The starting design is a nanobody of 124 residues, directed against signal peptidase I from the DPANN group. The target sequence may represent just one domain of the protein.

Target: MNKIISGNINNDIKNNPKKNGWFMGHFMNDNSPFKNSDFEIKWGNHKKGIIKPILGLNKTAKTMSILISGKVLIKFTEEKEVILSKQGDYVFWGAGIYHGSEALTDAVTLTIRWPSIPNDQELFKK

Starting design: QVQLQESGGGLVQTGGSLRLSCKASGRTSDIVANAWSRQAPGKQREFVASISASGGYTYYSGSVKGRFTVSRDNAKETVYLQMNDLKPEDSAVYYCAAFTTKNEDAEVGDADYWGRGTQVTVSS

In silico complex, binder last:
Amino acid sequence: MNKIISGNINNDIKNNPKKNGWFMGHFMNDNSPFKNSDFEIKWGNHKKGIIKPILGLNKTAKTMSILISGKVLIKFTEEKEVILSKQGDYVFWGAGIYHGSEALTDAVTLTIRWPSIPNDQELFKK
Amino acid sequence: QVQLQESGGGLVQTGGSLRLSCKASGRTSDIVANAWSRQAPGKQREFVASISASGGYTYYSGSVKGRFTVSRDNAKETVYLQMNDLKPEDSAVYYCAAFTTKNEDAEVGDADYWGRGTQVTVSS
Repeated sequence: MNKIISGNINNDIKNNPKKNGWFMGHFMNDNSPFKNSDFEIKWGNHKKGIIKPILGLNKTAKTMSILISGKVLIKFTEEKEVILSKQGDYVFWGAGIYHGSEALTDAVTLTIRWPSIPNDQELFKK
Repeated sequence: QVQLQESGGGLVQTGGSLRLSCKASGRTSDIVANAWSRQAPGKQREFVASISASGGYTYYSGSVKGRFTVSRDNAKETVYLQMNDLKPEDSAVYYCAAFTTKNEDAEVGDADYWGRGTQVTVSS
């Protein structure tokens, strides 16, 4: 039997705060219909002025970040930045690309990364 | 544990320069990035600049870009903030921060370690 589920993402992430907005992917509980290795999805609620510095990259996964509301700056290097300012604006980046962000207003983003595999992140090391 | 100590703050005239230092000690090999933040009286703490542990990636807030430069000397375990063309609105306590988390979702406010701060005052 196919399972039909509906709900609200903000309620789901509030009830599972350790996932930091990630609500679908390999890291979900084994019984969750949202567990899978094909992709992972994050609902990001950002307060104006929040900055995620450039800390790391994904070794194999590709990423698309989509603006739901507000305005965000996505950073890759000092010379490459993308502003998402209208609902539906997006940026895509491939594996091996360092990235960060700044919320220029209160903002909501939907981020999709694929595939969803454990330990795919590489952080800056000395 | 990581300990951070800022130095180099002081009084400077508008248009002048200062260089802040942030010396790290303890388990510094765990550091993946550093940041500078500042807080003026009655204001929220705001991001200034960040630098990766390798020194290869830097980022600046719009209010300081072009005037401030963040750098590091890993042999000395020290991060620097060169502040040029200073303005009265740059007056604040400047805090150094270190990230040791491997979470790519970390925000500047989530830094694992903070220094005690150094005062910068820019006079007219």

Residues are numbered sequentially along each chain, without an antibody numbering scheme. All structures and binding effects described here come from computation, not experiment.

The nanobody sits mainly against a target loop, with framework F47 touching I51, CDR2's S50 and CDR3's F99 meeting P53, and CDR3's E107 lying against K52. Elsewhere, binder Y57 rests on target F124, binder Y59 meets target K75, and binder D105 hydrogen-bonds to target N20. Every substitution is in the nanobody, and each mutant is built from and compared with the running best, initially this design.

What does S54->D do in CDR2?

Prediction: Computed binding is essentially unchanged, and the starting design stays. Serine only grazes target K125, and aspartate grazes F124 and K125 without forming a salt bridge.

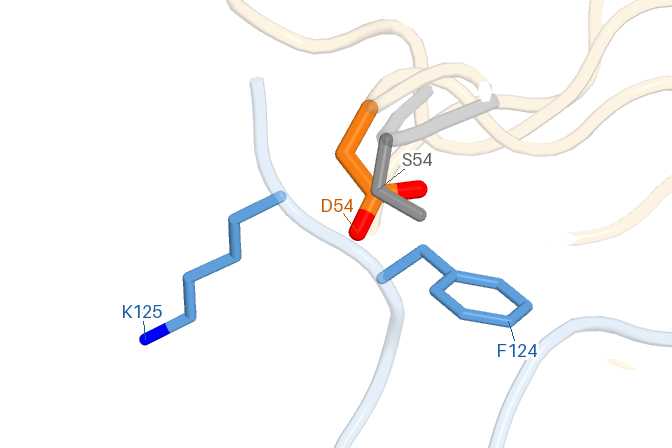
S54->D beside target F124 and K125, with the old side chain gray, the new one orange and target residues blue. In every panel, a dashed line is a polar contact in that particular model; the description keeps to bonds found in a majority of the models.

How does A33->E + F99->R fare?

Prediction: Predicted binding is weaker, and the model cannot place the mutant reliably. CDR1's A33 lies near target L55, and F99 rests on target P53. Charges may suit this nonpolar patch poorly, though either substitution could be responsible.

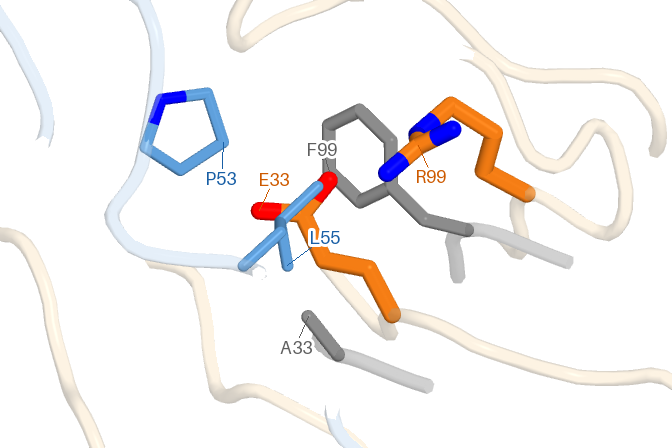
A33->E + F99->R with target P53 and L55.

What happens with D105->N in CDR3?

Prediction: The substitution is expected to hurt, and the pose becomes uncertain. Aspartate hydrogen-bonds to target N20. Asparagine is similar in size and can also form hydrogen bonds, which suggests that the negative charge matters.

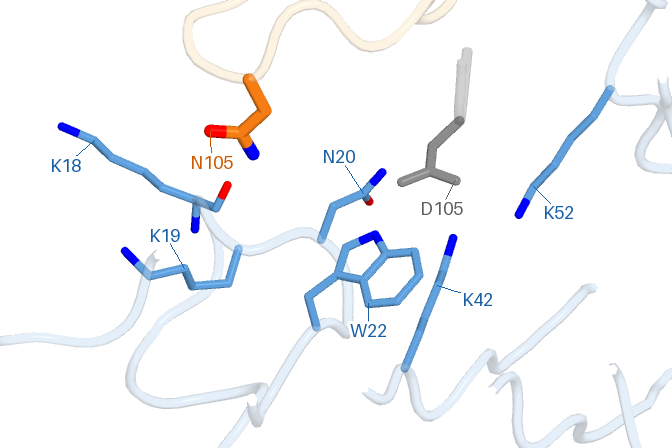
D105->N laid onto the earlier pose, near target N20, W22, K42 and K52.

What about K102->I + D105->L, both in CDR3?

Prediction: The predicted effect is negative, with no dependable pose. K102 merely brushes target L123, while leucine cannot make D105's side-chain hydrogen bond to target N20. Losing the aspartate may again be enough to explain it.

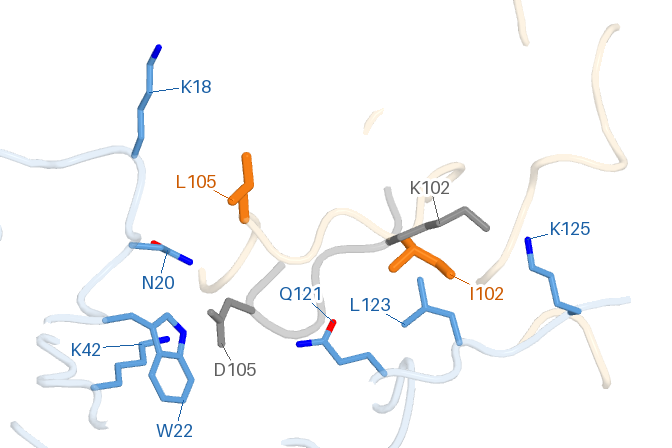
K102->I + D105->L laid onto the earlier pose, near target N20, W22 and L123.

How does the complex respond to V32->L + K102->E?

Prediction: Computed binding goes up, and this mutant becomes the running best. Both old residues only skim target L123. In a shifted pose, CDR1's L32 lightly touches target I54, L123, F124 and K125, while binder E102 lies against L123 and forms a salt bridge with K125. Facing that lysine with an acid plausibly helps, although the two substitutions' shares are unknown.

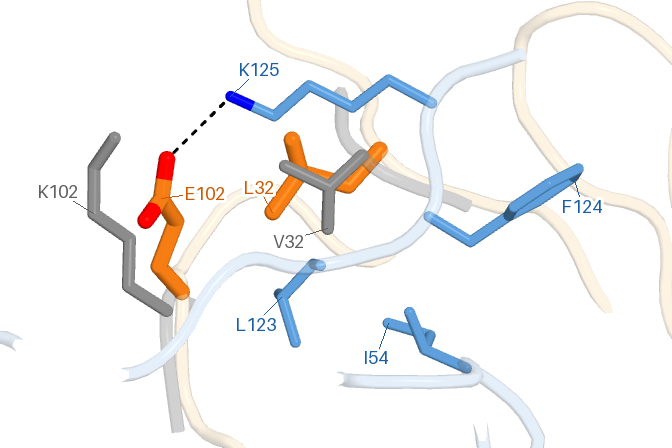
V32->L + K102->E with target I54, L123, F124 and K125.

What follows from S52->Y + E104->Y?

Prediction: Predicted binding is much weaker, and the nanobody finds no convincing placement. CDR2's S52 sits against target F124, while CDR3's E104 pairs with target R113 and touches Q121. One or both bulky rings may not fit.

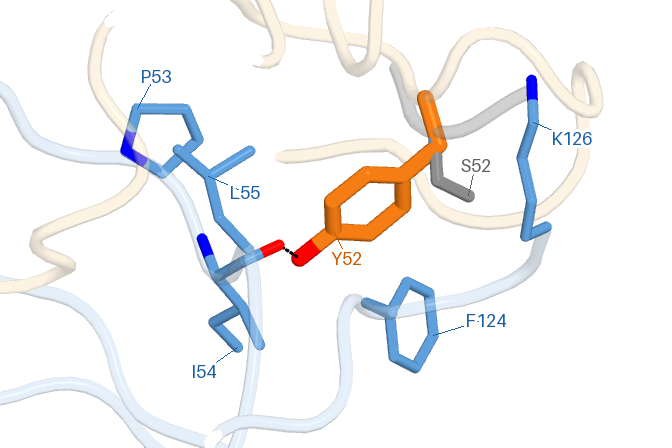
S52->Y near target P53, I54, L55, F124 and K126.

What is the effect of S54->Q + Y59->I in CDR2?

Prediction: The pair is predicted to stabilize the complex greatly and is carried forward. S54 hydrogen-bonds to the backbone of target K126, whereas Q54 lies along K125 and K126 and bonds backbone to backbone with K125. Y59 touches target I51 and hydrogen-bonds to the target's K75 and E102. Isoleucine gives up those bonds and nestles against I51, P53 and L55.

Binder S50 also gains a hydrogen bond to the backbone of target P53. A compact hydrophobic side chain at 59 may let CDR2 settle closer, but neither substitution is tested alone.

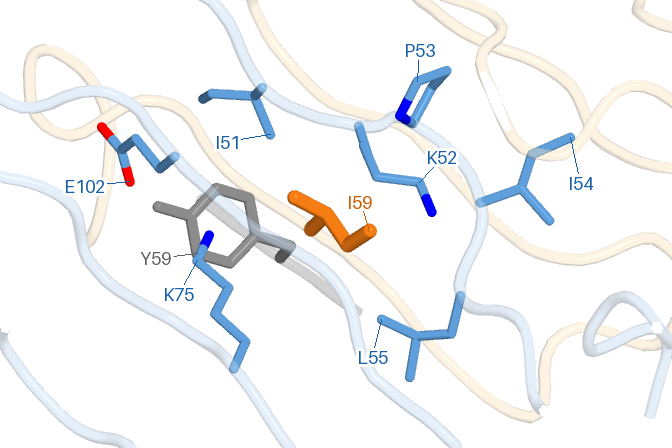
Y59->I with target I51, P53, L55, K75 and E102.

Where does S52->K + A106->Y lead?

Prediction: Computed binding falls sharply, leaving no trustworthy pose. S52 now fits against target F124 and K125 and hydrogen-bonds to the K126 backbone, while CDR3's A106 skims target K52 and P53. Lysine would add bulk and positive charge beside two target lysines, though the tyrosine could also interfere.

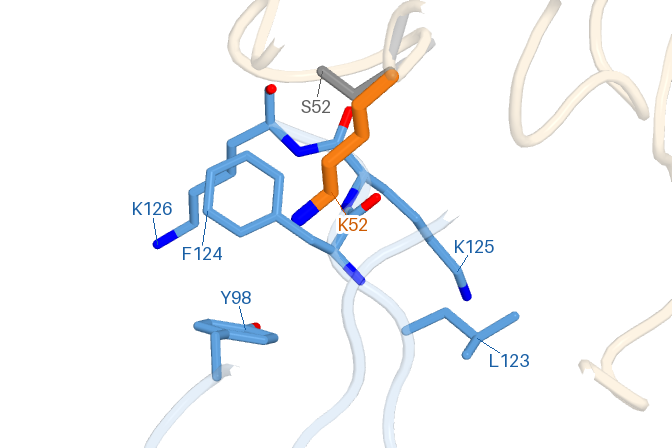
S52->K laid onto the earlier pose, near target F124, K125 and K126.

What does L32->Y + A106->E do?

Prediction: The predicted effect is strongly negative. Leucine rests on target K125, and tyrosine adds contact with I54 and L123. E106, like alanine, only brushes target K52 and P53. Elsewhere, binder F47 loses target P53 and binder K65 loses a salt bridge to target E81, but with other contacts gained, the cause is unclear.

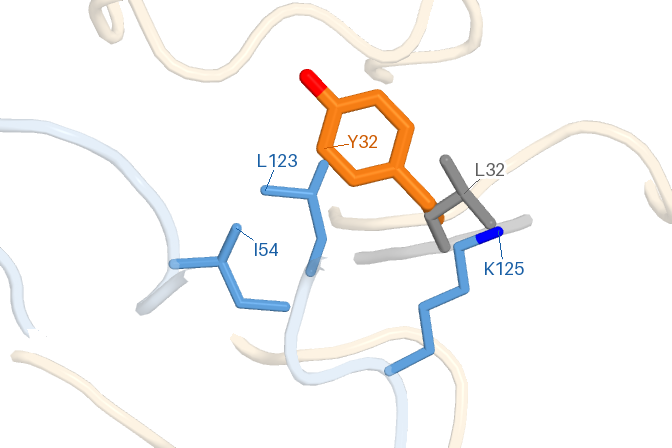
L32->Y with target I54, L123 and K125.

How does E104->G fare in CDR3?

Prediction: Predicted binding is stronger, making this the running best. Glycine gives up the salt bridge to target R113, keeps the backbone hydrogen bond to K52 and adds one to Q121. Binder L32 now reaches target L123, binder E102 bonds to that residue's backbone, and binder D105 meets target W22. Glycine's small size and flexibility may let the loop seat better.

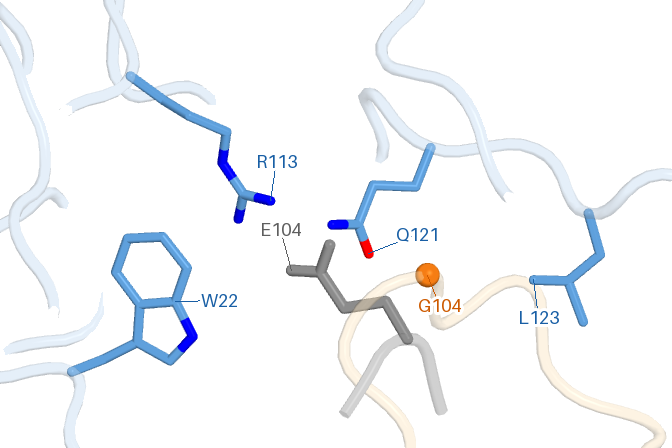
E104->G with target W22, R113, Q121 and L123.

What happens with I59->V + E102->R?

Prediction: The pair is expected to hurt badly. I59, now resting on target I54, gives way to a shorter valine that meets I51. Binder E102 touches target E122, bonds to the L123 backbone and pairs with K125, whereas arginine only grazes Q121 and L123. Reversing the charge near K125 is a likely cause, and valine may contribute.

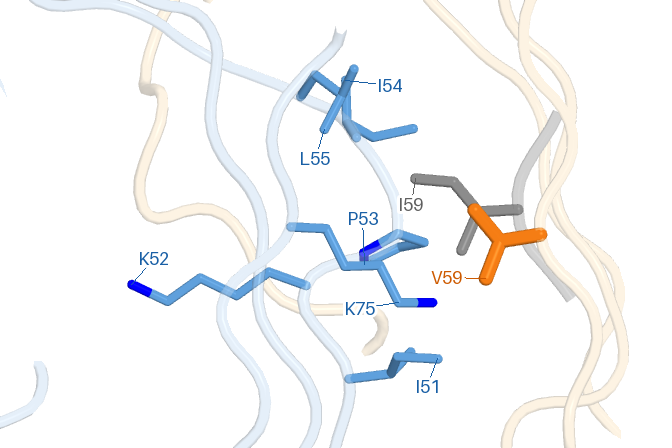
I59->V with target I51, P53, I54 and L55.

What about S50->N in CDR2?

Prediction: Computed binding drops steeply, and the pose is no longer reliable. Serine hydrogen-bonds to the backbone of target P53, perhaps in a space too tight for asparagine.

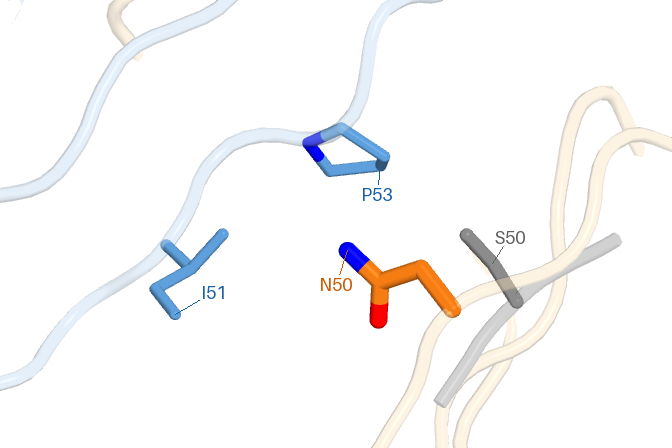
S50->N with target I51 and P53.

How does the complex respond to S50->G + E102->D?

Prediction: Predicted binding is far weaker, and the pose moves. Glycine loses the bond to target P53 and makes no lasting contact. Aspartate touches target L123 but loses the bond to its backbone and the salt bridge to K125. It may be too short despite keeping the charge, though either loss could matter.

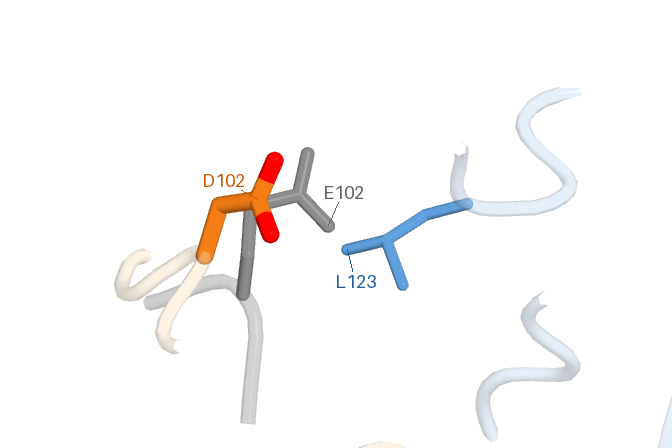
E102->D beside target L123, with the old binder laid onto the new pose.

What follows from S52->G + Y57->F in CDR2?

Prediction: The pair is predicted to destabilize the complex severely. Phenylalanine keeps tyrosine's contacts with target L55 and F124 and adds I54. Glycine only skims F124, losing serine's contact with K125 and its bond to the K126 backbone. Binder A53 also loses its backbone bond to target K125. This points toward position 52, without isolating it.

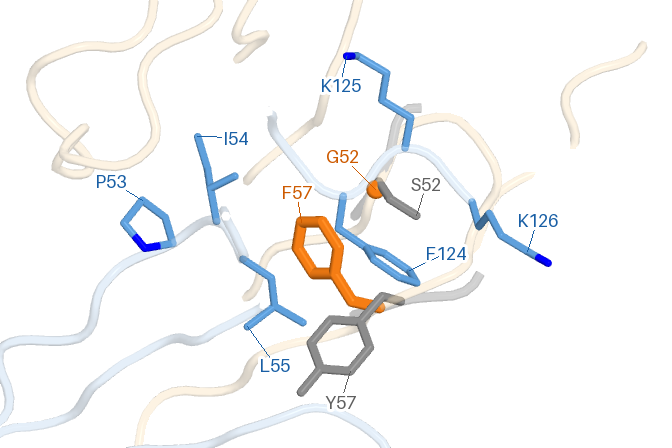
S52->G + Y57->F with target I54, L55, F124, K125 and K126.

What is the effect of E102->V?

Prediction: Computed binding goes down a long way. Valine only brushes target L123, without glutamate's hydrogen bond there or its salt bridge to K125. The pose shifts, and binder D110 loses its bond to target N20. This single substitution supports glutamate as an anchor.

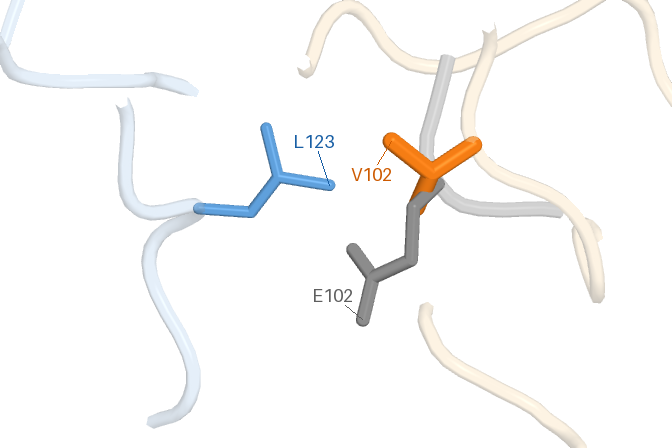
E102->V beside target L123, with the old binder laid onto the new pose.

Where does L32->S in CDR1 lead?

Prediction: The predicted effect is large and negative. Serine still touches target L123 and K125, as leucine does, but binder E102 and D105 lose their hydrogen bonds to target L123 and Q121, respectively. Leucine's nonpolar bulk may help hold this target segment against CDR3.

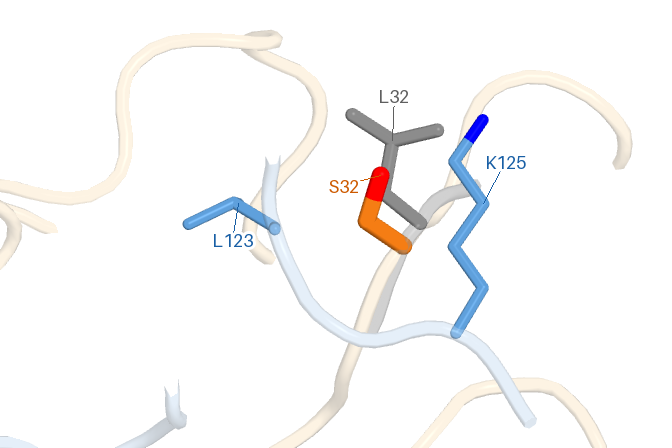
L32->S with target L123 and K125.

What does A33->V + Q54->M do?

Prediction: Predicted binding is much weaker. Valine meets target I54 just as alanine does. Methionine keeps glutamine's contact with target K125 but loses K126 and the backbone bond to K125, and binder A53 loses its backbone bond too. Either substitution might disturb CDR2's alignment with the target's tail.

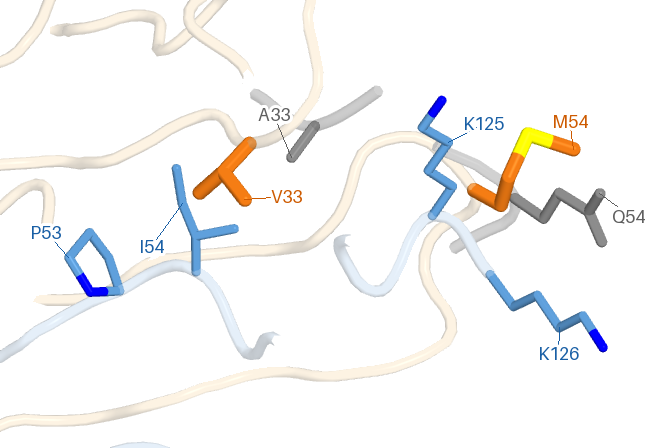
A33->V + Q54->M with target P53, I54, K125 and K126.

The best design overall carries V32->L + S54->Q + Y59->I + K102->E + E104->G. Its predicted binding is far stronger than the starting design's, and its interface is modelled with confidence.

Final design: QVQLQESGGGLVQTGGSLRLSCKASGRTSDILANAWSRQAPGKQREFVASISAQGGYTIYSGSVKGRFTVSRDNAKETVYLQMNDLKPEDSAVYYCAAFTTENGDAEVGDADYWGRGTQVTVSS

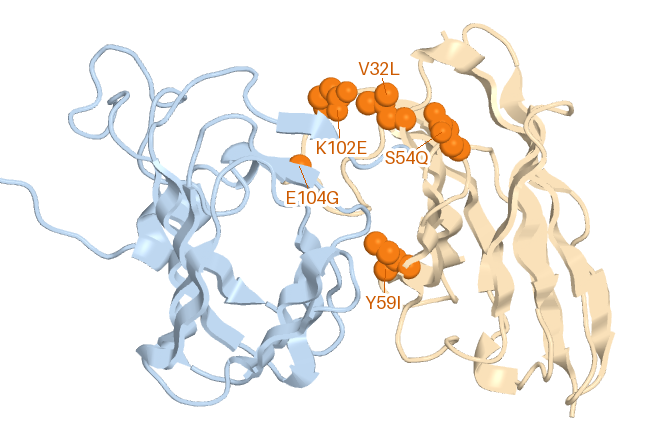
The final complex, with the target pale blue, the binder pale orange and side chains that differ from the start as orange spheres.

Against the target loop from I51 to L55, the predictions favor nonpolar side chains at binder A33, F47, I59 and F99, an aromatic ring at 57 bridging to target F124, and a small serine at 50 bonding to the P53 backbone.

Along the target's tail, Q121 to K126, they favor leucine at binder 32, serine at 52 and glutamate at 102, which reaches both the L123 backbone and K125. Binder A53, Q54 and G56 supply backbone hydrogen bonds to the terminal lysines. In CDR3, the predictions also favor glycine at 104 and aspartate at 105, which in the final model touches target W22, pairs with R113 and bonds to Q121.

They argue against resizing binder S50 or S52, shrinking L32, neutralizing D105 or replacing E102. Enlarging A33 or A106 also looks unpromising, though these changes, like those at 52, appear only in pairs.